Side-chain changes in a minibinder for mannose-6-phosphate isomerase

The target is mannose-6-phosphate isomerase from Flavobacteriaceae, possibly a single domain of it: MKEEKIQDILLPIIGQFVWGAKQGYGSFLNLEFGNPKTEFSGIYKPKEKNKFPFNEFENRHVTIKGEHTFFIYMSNWKIYAKENELAHDESEREEIEFALGFINGQKLNKIIINTKKNITELEFDLGGIIMISDENYADENYELWNFYTESDKVLTYRNDRKSSYEKAKMEFGKEKFTEINGIITCPNTV

The starting design is a 64-residue minibinder: MKLNVELKSKTELISFMFSTFDDTVESGDLKYLFEVAEQVMEKYPEFKPEVKRGVKVFLKWYFK

Folding the sequences together gives this model.
């Protein structure tokens, strides 16, 4: 078929441990999978608003990323331990940090993309569940989550049920989005 | 403030916006945030919806 199967793109993280789960700002969440890799930025000078007095010195950032990164963009999300909601995207920071601490170290069993309800669920082996949903009354299309792969490509899923799988460094506005239908489960059979 | 970096991909733009959010948290300078967001939207109009939502989500978090 002409369409790439989302299940095949996501399959490498099934059965892998999540680590480095952390909140960015608001509804931004990073989930890392696979072997850690160090990344080094280009050289920069710290801005004068930095807490450290190094604004006169050149520096580099070092970041540790997984072989795969599941990035929850600007969607609504909730984190559960079995049936119990631990936190959501508007929870207090301490509640969110606690919920992410629970998720970290669990093994990902299944991803379900329900395009009819526009809900994506990540289910973990110790009862962790992350549910990702569209914001009600959104006026425009936006990206719900991104999945970065070892091939330097990013799988993008939007609130309008379209996906793209293109090079991470492709010029924006040039991605090709195609419609996704039905309920997609990875792995295809449990 | 002026943009000194060229942002060619959505990944680079997202990283730049997060760096801007980091700077805003450290400084409390919301004027800086809005100036950066305006320049990004003007320079990269195809990413306008993402910048608007990102700032909205950040501000909702920031003022909680």
């Amino acid at each position: 078929m002409k369409e790439e199967k989302i299940q095949d793109i996501l399959l490498p993280i099934i059965g892998q441990f999540v680590w480095g789960a952390k909140q960015g700002y608001g509804s931004f969440l990073n989930l890392e999978f696979g072997n850690p890799k160090t990344e080094f930025s280009g050289i920069y000078k710290p801005k004068e608003k930095n807490k450290f007095p190094f604004n006169e010195f050149e520096n580099r950032h070092v970041t540790i990323k997984g072989e795969h990164t599941f990035f929850i963009y600007m969607s609504n999300w909730k984190i559960y331990a079995k049936e119990n909601e631990l936190a959501h995207d508007e929870s207090e920071r301490e509640e969110i940090e606690f919920a992410l601490g629970f998720i970290n170290g669990q093994k990902l069993n299944k991803i379900i993309i329900n395009t009819k309800k526009n809900i994506t669920e990540l289910e973990f082996d110790l009862g962790g569940i992350i549910m990702i949903s569209d914001e009600n009354y959104a006026d425009e299309n936006y990206e719900l989550w991104n999945f970065y792969t070892e091939s330097d490509k990013v799988l993008t899923y939007r609130n309008d049920r379209k996906s793209s799988y293109e090079k991470a460094k492709m010029e924006f506005g040039k991605e090709k989005f195609t419609e996704i239908n039905g309920i997609i489960t990875c792995p295809n059979t449990v | 403030m002026k943009l000194n970096v060229e942002l060619k991909s959505k990944t680079e733009l997202i990283s730049f916006m997060f760096s801007t959010f980091d700077d805003t948290v450290e400084s409390g300078d919301l004027k800086y945030l809005f100036e950066v967001a305006e320049q990004v939207m003007e320079k990269y109009p195809e990413f306008k919806p993402e910048v608007k939502r990102g700032v909205k989500v950040f501000l909702k978090w920031y003022f909680k």

The target site consists mainly of strands and loops. The strands contribute aromatic residues such as Tyr25, Phe28 and Tyr148, while the loops mix Tyr73, Met74 and Phe172 with charged residues such as Glu90 and Glu143. All structures and binding outcomes here are computed, and none is a laboratory measurement. Every mutation is made in the binder, and each mutant is built from and compared with the running best. Initially this is the starting design, which the model cannot place reliably on the target.

1. The mutant combining Ser9→Ile in a loop, Phe18→His in helix 1 and Arg53→Asp in helix 3 comes out behind in the prediction and is dropped. It makes an aromatic position more polar and reverses a charge, but neither design docks reliably, so no contact explains the result.

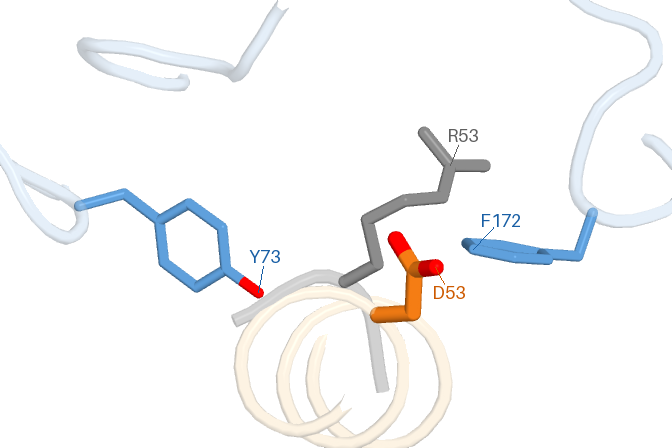
Arg53→Asp near target Tyr73 and Phe172, with the old binder laid onto the new pose, the old side chain gray, the new one orange and target residues blue. These views use one predicted model apiece and draw its polar contacts as dashes; the description keeps to bonds found in a majority of the models.

2. With Phe18→Leu, Ser19→Lys and Phe21→Met, all in helix 1, the prediction is about level. Replacing aromatic rings with aliphatic chains and adding a positive charge leaves the binding mode unresolved. The starting design stays.

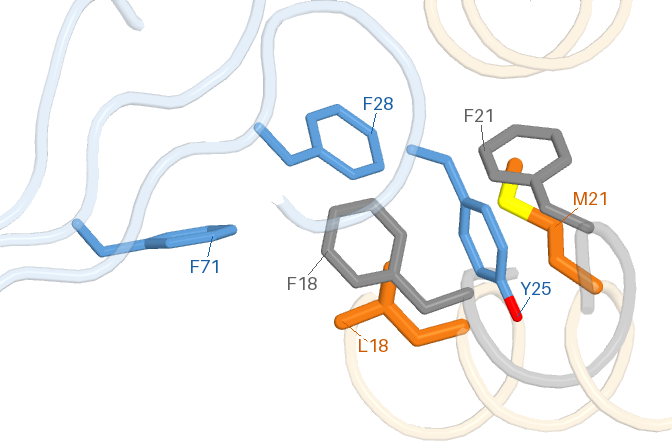
Phe18→Leu and Phe21→Met with target Tyr25, Phe28 and Phe71.

3. Lys10→Leu in helix 1 and Val57→Leu in helix 3 make the binder less likely to bind, by the model, and are discarded. One removes a charge and the other enlarges a hydrophobic side chain. Without a dependable placement, the cause remains unclear.

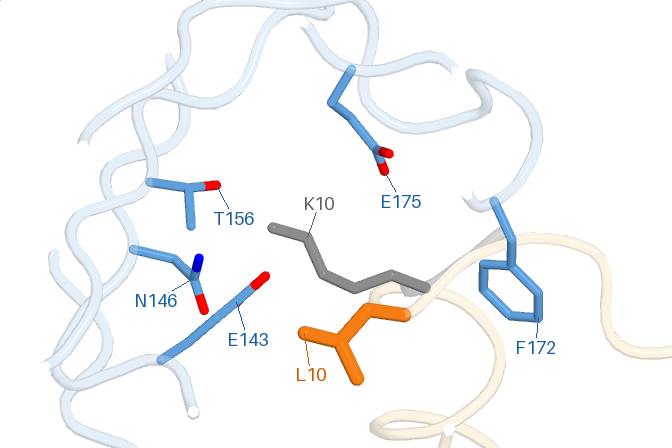
Lys10→Leu with target Glu143, Asn146, Thr156, Phe172 and Glu175.

4. Pairing Phe21→Met with Glu46→Gly in helix 3 leaves the prediction essentially unchanged. Neither the more flexible chain at 21 nor the loss of the acid at 46 yields a settled complex, and the pair is not kept.

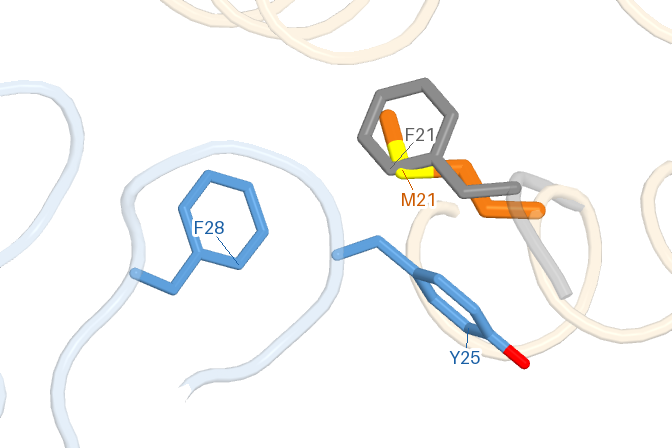
Phe21→Met beside target Tyr25 and Phe28.

5. Phe47→Met and Gly54→Met, both in helix 3, come out ahead in the prediction and form the new running best. A credible binding mode now appears: Met47 rests against target Phe172, and Met54 against target Phe28, Tyr73 and Met74. Methionine plausibly supplies adaptable hydrophobic surface where glycine offers none, and it also favors a helix more. The contributions of the two mutations cannot be separated.

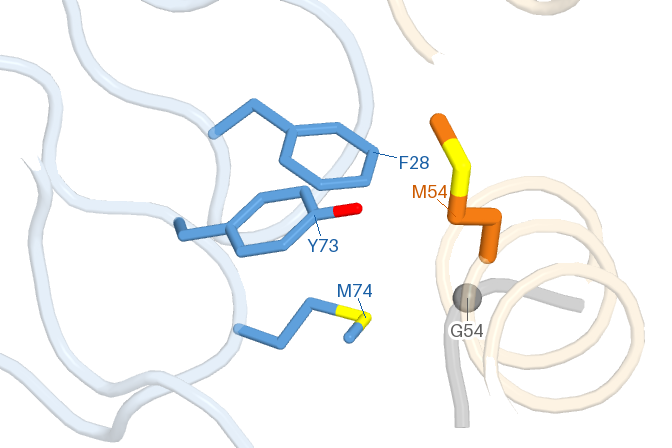
Gly54→Met among target Phe28, Tyr73 and Met74.

6. Phe21→Trp alone falls far behind in the prediction and is rejected. Phe21 lies against target Tyr25, whereas the tryptophan mutant has no reliable placement. The larger ring system may not fit beside that tyrosine.

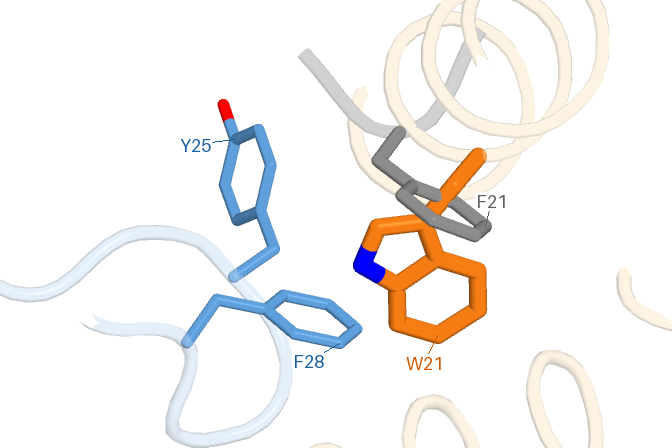
Phe21→Trp beside target Tyr25 and Phe28.

7. The mutant carrying Ser9→Lys and Met54→Phe is less likely to bind, by the model, and is set aside. Beforehand, Ser9 touches target Lys169 and Met54 sits among target Phe28, Tyr73 and Met74; afterwards the docking is uncertain. Repulsion between lysines or a rigid ring in place of a pliable chain could be responsible.

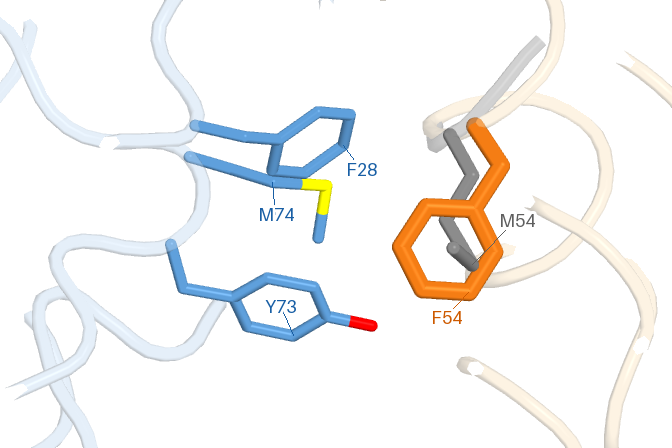
Met54→Phe with target Phe28, Tyr73 and Met74, the mutant laid onto the earlier design's pose.

8. Thr11→His in helix 1, together with Glu46→Lys, moves ahead in the prediction and becomes the running best. Thr11 touches target Ala168 and hydrogen-bonds to its backbone, while His11 instead lies against target Tyr148. Position 46 contacts target Phe172 with either charge. The new ring contact may help, as may a positive charge facing a site rich in glutamates, but neither is tested alone.

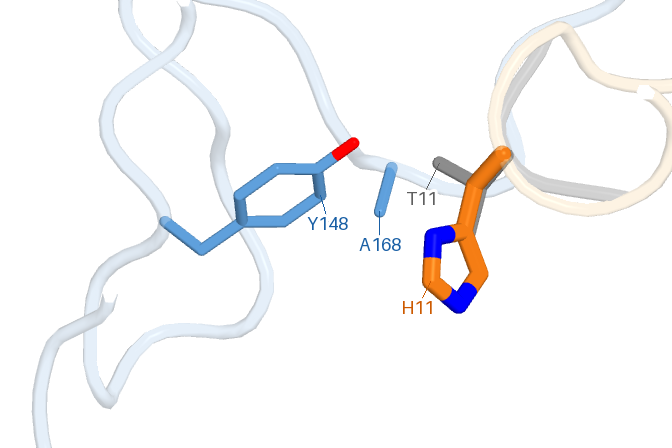
Thr11→His with target Tyr148 and Ala168.

9. Phe18→Leu puts the design far ahead in the prediction and is carried forward. Phe18 contacts target Tyr25, Phe28 and Phe71, whereas leucine retains only Phe28. Binder His11 gains a hydrogen bond to target Tyr148 and packing against Val154 and Ala168, although binder Lys10 loses its hydrogen bond to target Asn146. The smaller side chain probably lets helix 1 seat better. Its lack of evident benefit in mutant 2, alongside other mutations and before any stable docking, suggests that context matters.

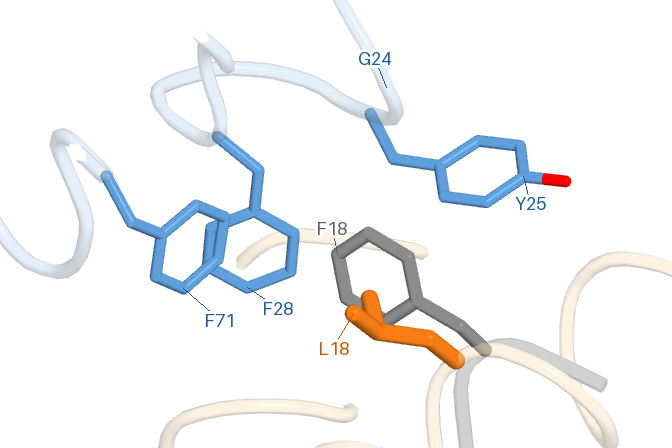
Phe18→Leu with target Gly24, Tyr25, Phe28 and Phe71.

10. With Ser9→Ile and Glu50→Val in helix 3, the binder is much less likely to bind, by the model, and neither is retained. In the running best, Ser9 hydrogen-bonds to the backbone of target Ala168, and Glu50 hydrogen-bonds to target Tyr73 while packing against it and Phe172. The mutant no longer docks reliably. Neither replacement side chain can hydrogen-bond, a loss that may outweigh any relief from removing Glu50's negative charge near target Glu143.

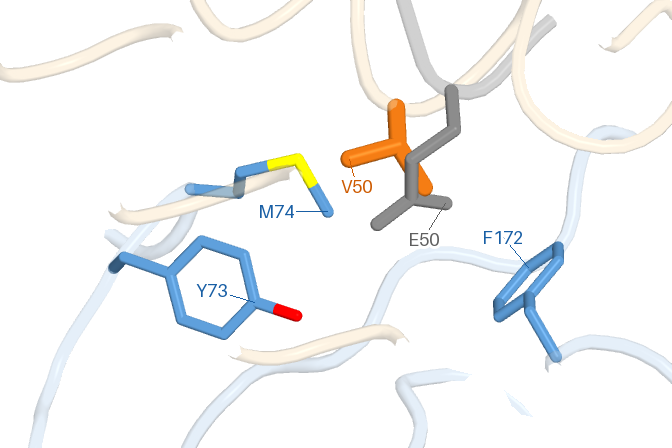
Glu50→Val with target Tyr73, Met74 and Phe172.

11. Ser19→Lys, Glu35→Asp in helix 2 and Lys48→Glu in helix 3 together come out ahead in the prediction, giving a new running best. Ser19 has no lasting target contact, but the longer lysine reaches target His61, packing against it and forming a hydrogen bond. Binder Val57 also gains contact with target Gly26. Positions 35 and 48 make no persistent contact before or after, so Lys19 is a plausible, though unproven, source of the gain.

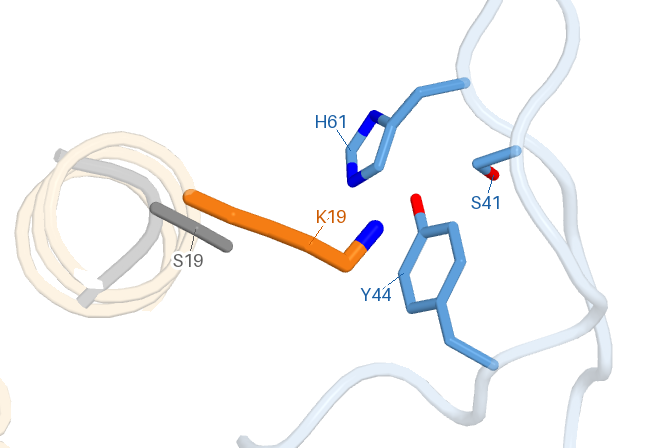
Ser19→Lys with target Ser41, Tyr44 and His61.

12. Pro49→Gly in helix 3 comes out behind in the prediction and is not adopted. The proline has no lasting target contact, and glycine only grazes target Glu140. Meanwhile, target Phe172 exchanges binder Lys46 and Glu50 for binder Leu13 and Tyr44 as packing partners. A more flexible backbone may unsettle the start of this helix.

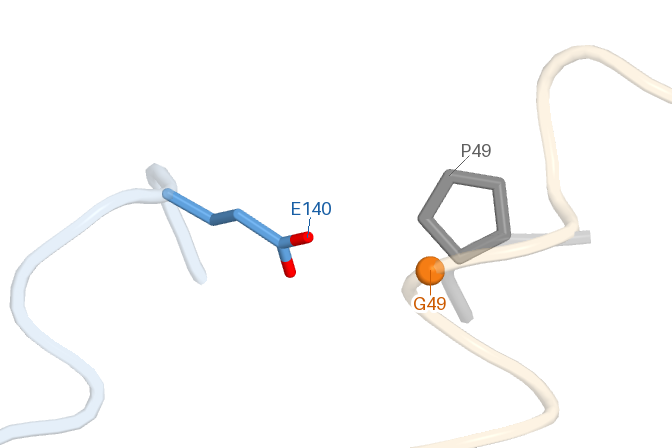
Pro49→Gly near target Glu140.

13. Glu12→Asp in helix 1, combined with Phe21→Met and Pro49→Gly, finishes roughly level in the prediction, so the running best stands. Met21 preserves the packing against target Tyr25, while positions 12 and 49 have no sustained contact in either design. The contacts do not explain why Gly49 appears tolerated here.

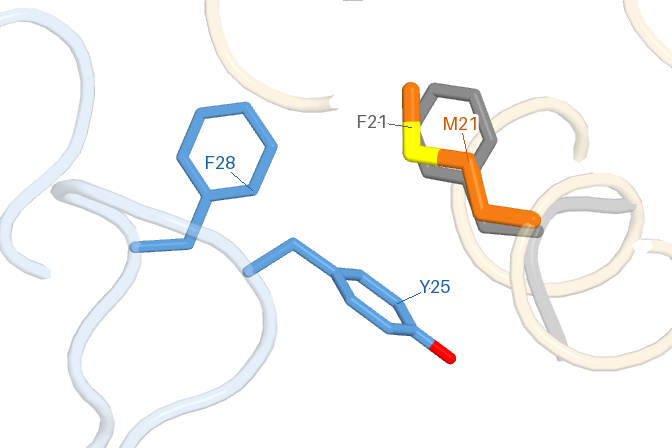
Phe21→Met with target Tyr25 and Phe28.

14. Phe21→Met and Pro49→Gly, with Glu12 unchanged, are less likely to bind than the running best, by the model, and are dropped. Met21 still meets target Tyr25, and binder Lys10 gains a salt bridge to target Glu175. However, Gly49 again brushes target Glu140, and the rearrangement around target Phe172 from mutant 12 returns, pointing to glycine as the likelier cause. Comparison with mutant 13 suggests that Asp12 offsets this by some indirect route.

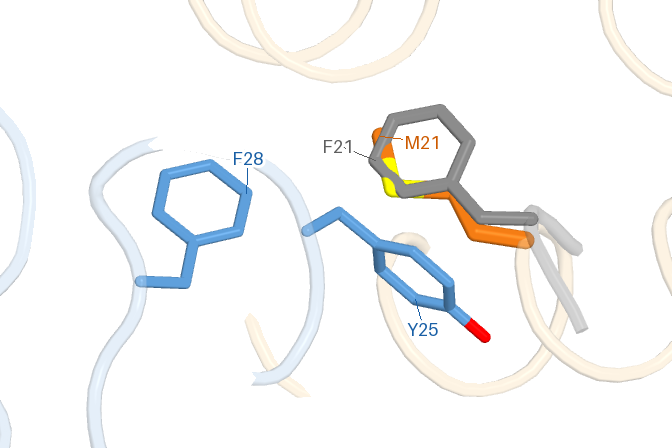
Phe21→Met near target Tyr25 and Phe28.

15. Lys10→Phe, Asp22→Asn in helix 1 and Lys60→Arg in helix 3 come out far behind in the prediction and are discarded. Phe10 still packs against target Glu143 and Phe172 but cannot form the salt bridge to Glu143. Asn22 touches target Tyr25 without Asp22's hydrogen bonds. Arg60 keeps the salt bridge to target Glu90, adding one to Glu135 and a hydrogen bond to Tyr137. Elsewhere, binder Asp23 and Arg53 gain polar contacts, but binder Lys19 and Phe21 lose packing and binder Glu50 loses its hydrogen bond to target Tyr73. The new contacts apparently fail to compensate, though no single mutation can be blamed.

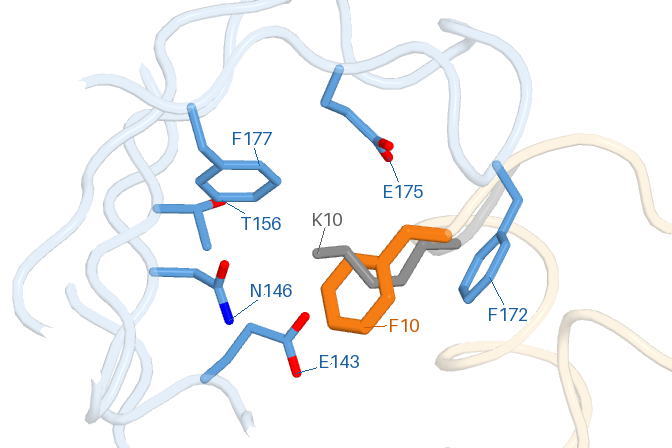
Lys10→Phe with target Glu143, Asn146, Thr156, Phe172, Glu175 and Phe177.

16. Lys31→Glu in helix 2 makes no appreciable difference to the prediction and is not kept. Neither side chain makes lasting contact with the target, which probably explains why the charge reversal is tolerated.

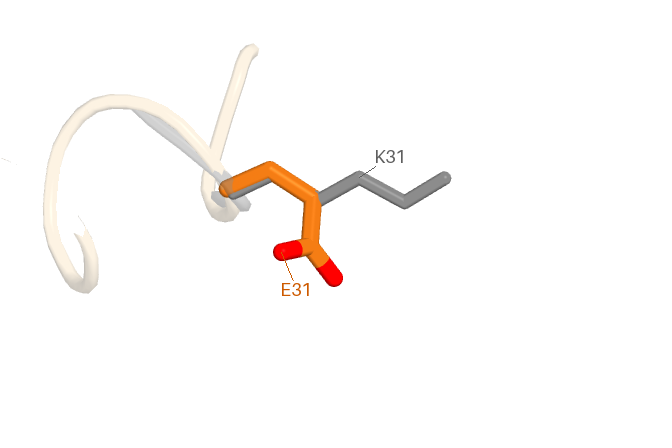
Lys31→Glu, with no target residue close enough to be drawn.

The overall best is mutant 11, which has a confidently modelled interface and comes out far ahead of the starting design in the prediction. It carries Thr11→His, Phe18→Leu, Ser19→Lys, Glu35→Asp, Glu46→Lys, Phe47→Met, Lys48→Glu and Gly54→Met.

Its sequence is: MKLNVELKSKHELISFMLKTFDDTVESGDLKYLFDVAEQVMEKYPKMEPEVKRMVKVFLKWYFK

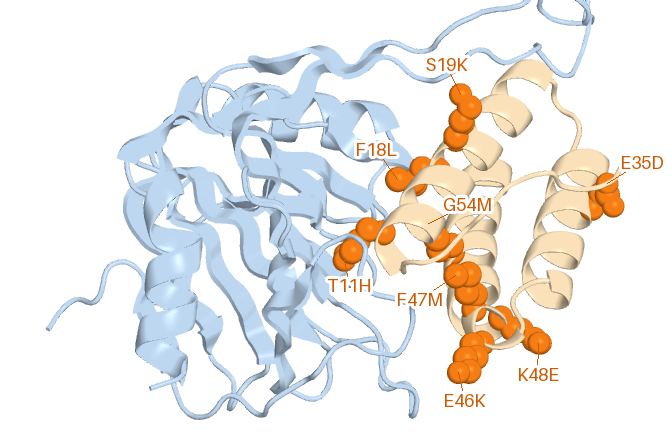
The final complex, with the target pale blue, the binder pale orange and side chains that differ from the start as orange spheres.

For this target, the predictions favor moderately sized hydrophobic side chains on helices 1 and 3. Binder Leu18, the clearest single gain, meets target Phe28; Met54 covers target Phe28, Tyr73 and Met74; and Met47 meets target Phe172. Position 21 suits phenylalanine, and apparently tolerates methionine, against target Tyr25, which binder Val25, Phe58 and Trp61 also contact.

Around this packing, the favored design places side chains capable of hydrogen bonds or salt bridges: binder Ser9 with the backbone of target Ala168, Lys10 with target Glu143, His11 with target Tyr148, Lys19 with target His61, Asp22 with target Tyr25, and Glu50 with target Tyr73. Binder Arg53 and Lys60 pair with target Glu140 and Glu90, respectively. These preferences are less certain, since those tested were changed only in combination.

The predictions argue against phenylalanine at binder position 18, tryptophan at 21 and, in most mutants tried, glycine at 49. More tentatively, they disfavor phenylalanine at 54 and hydrophobic replacements for the polar side chains at 9, 10 and 50.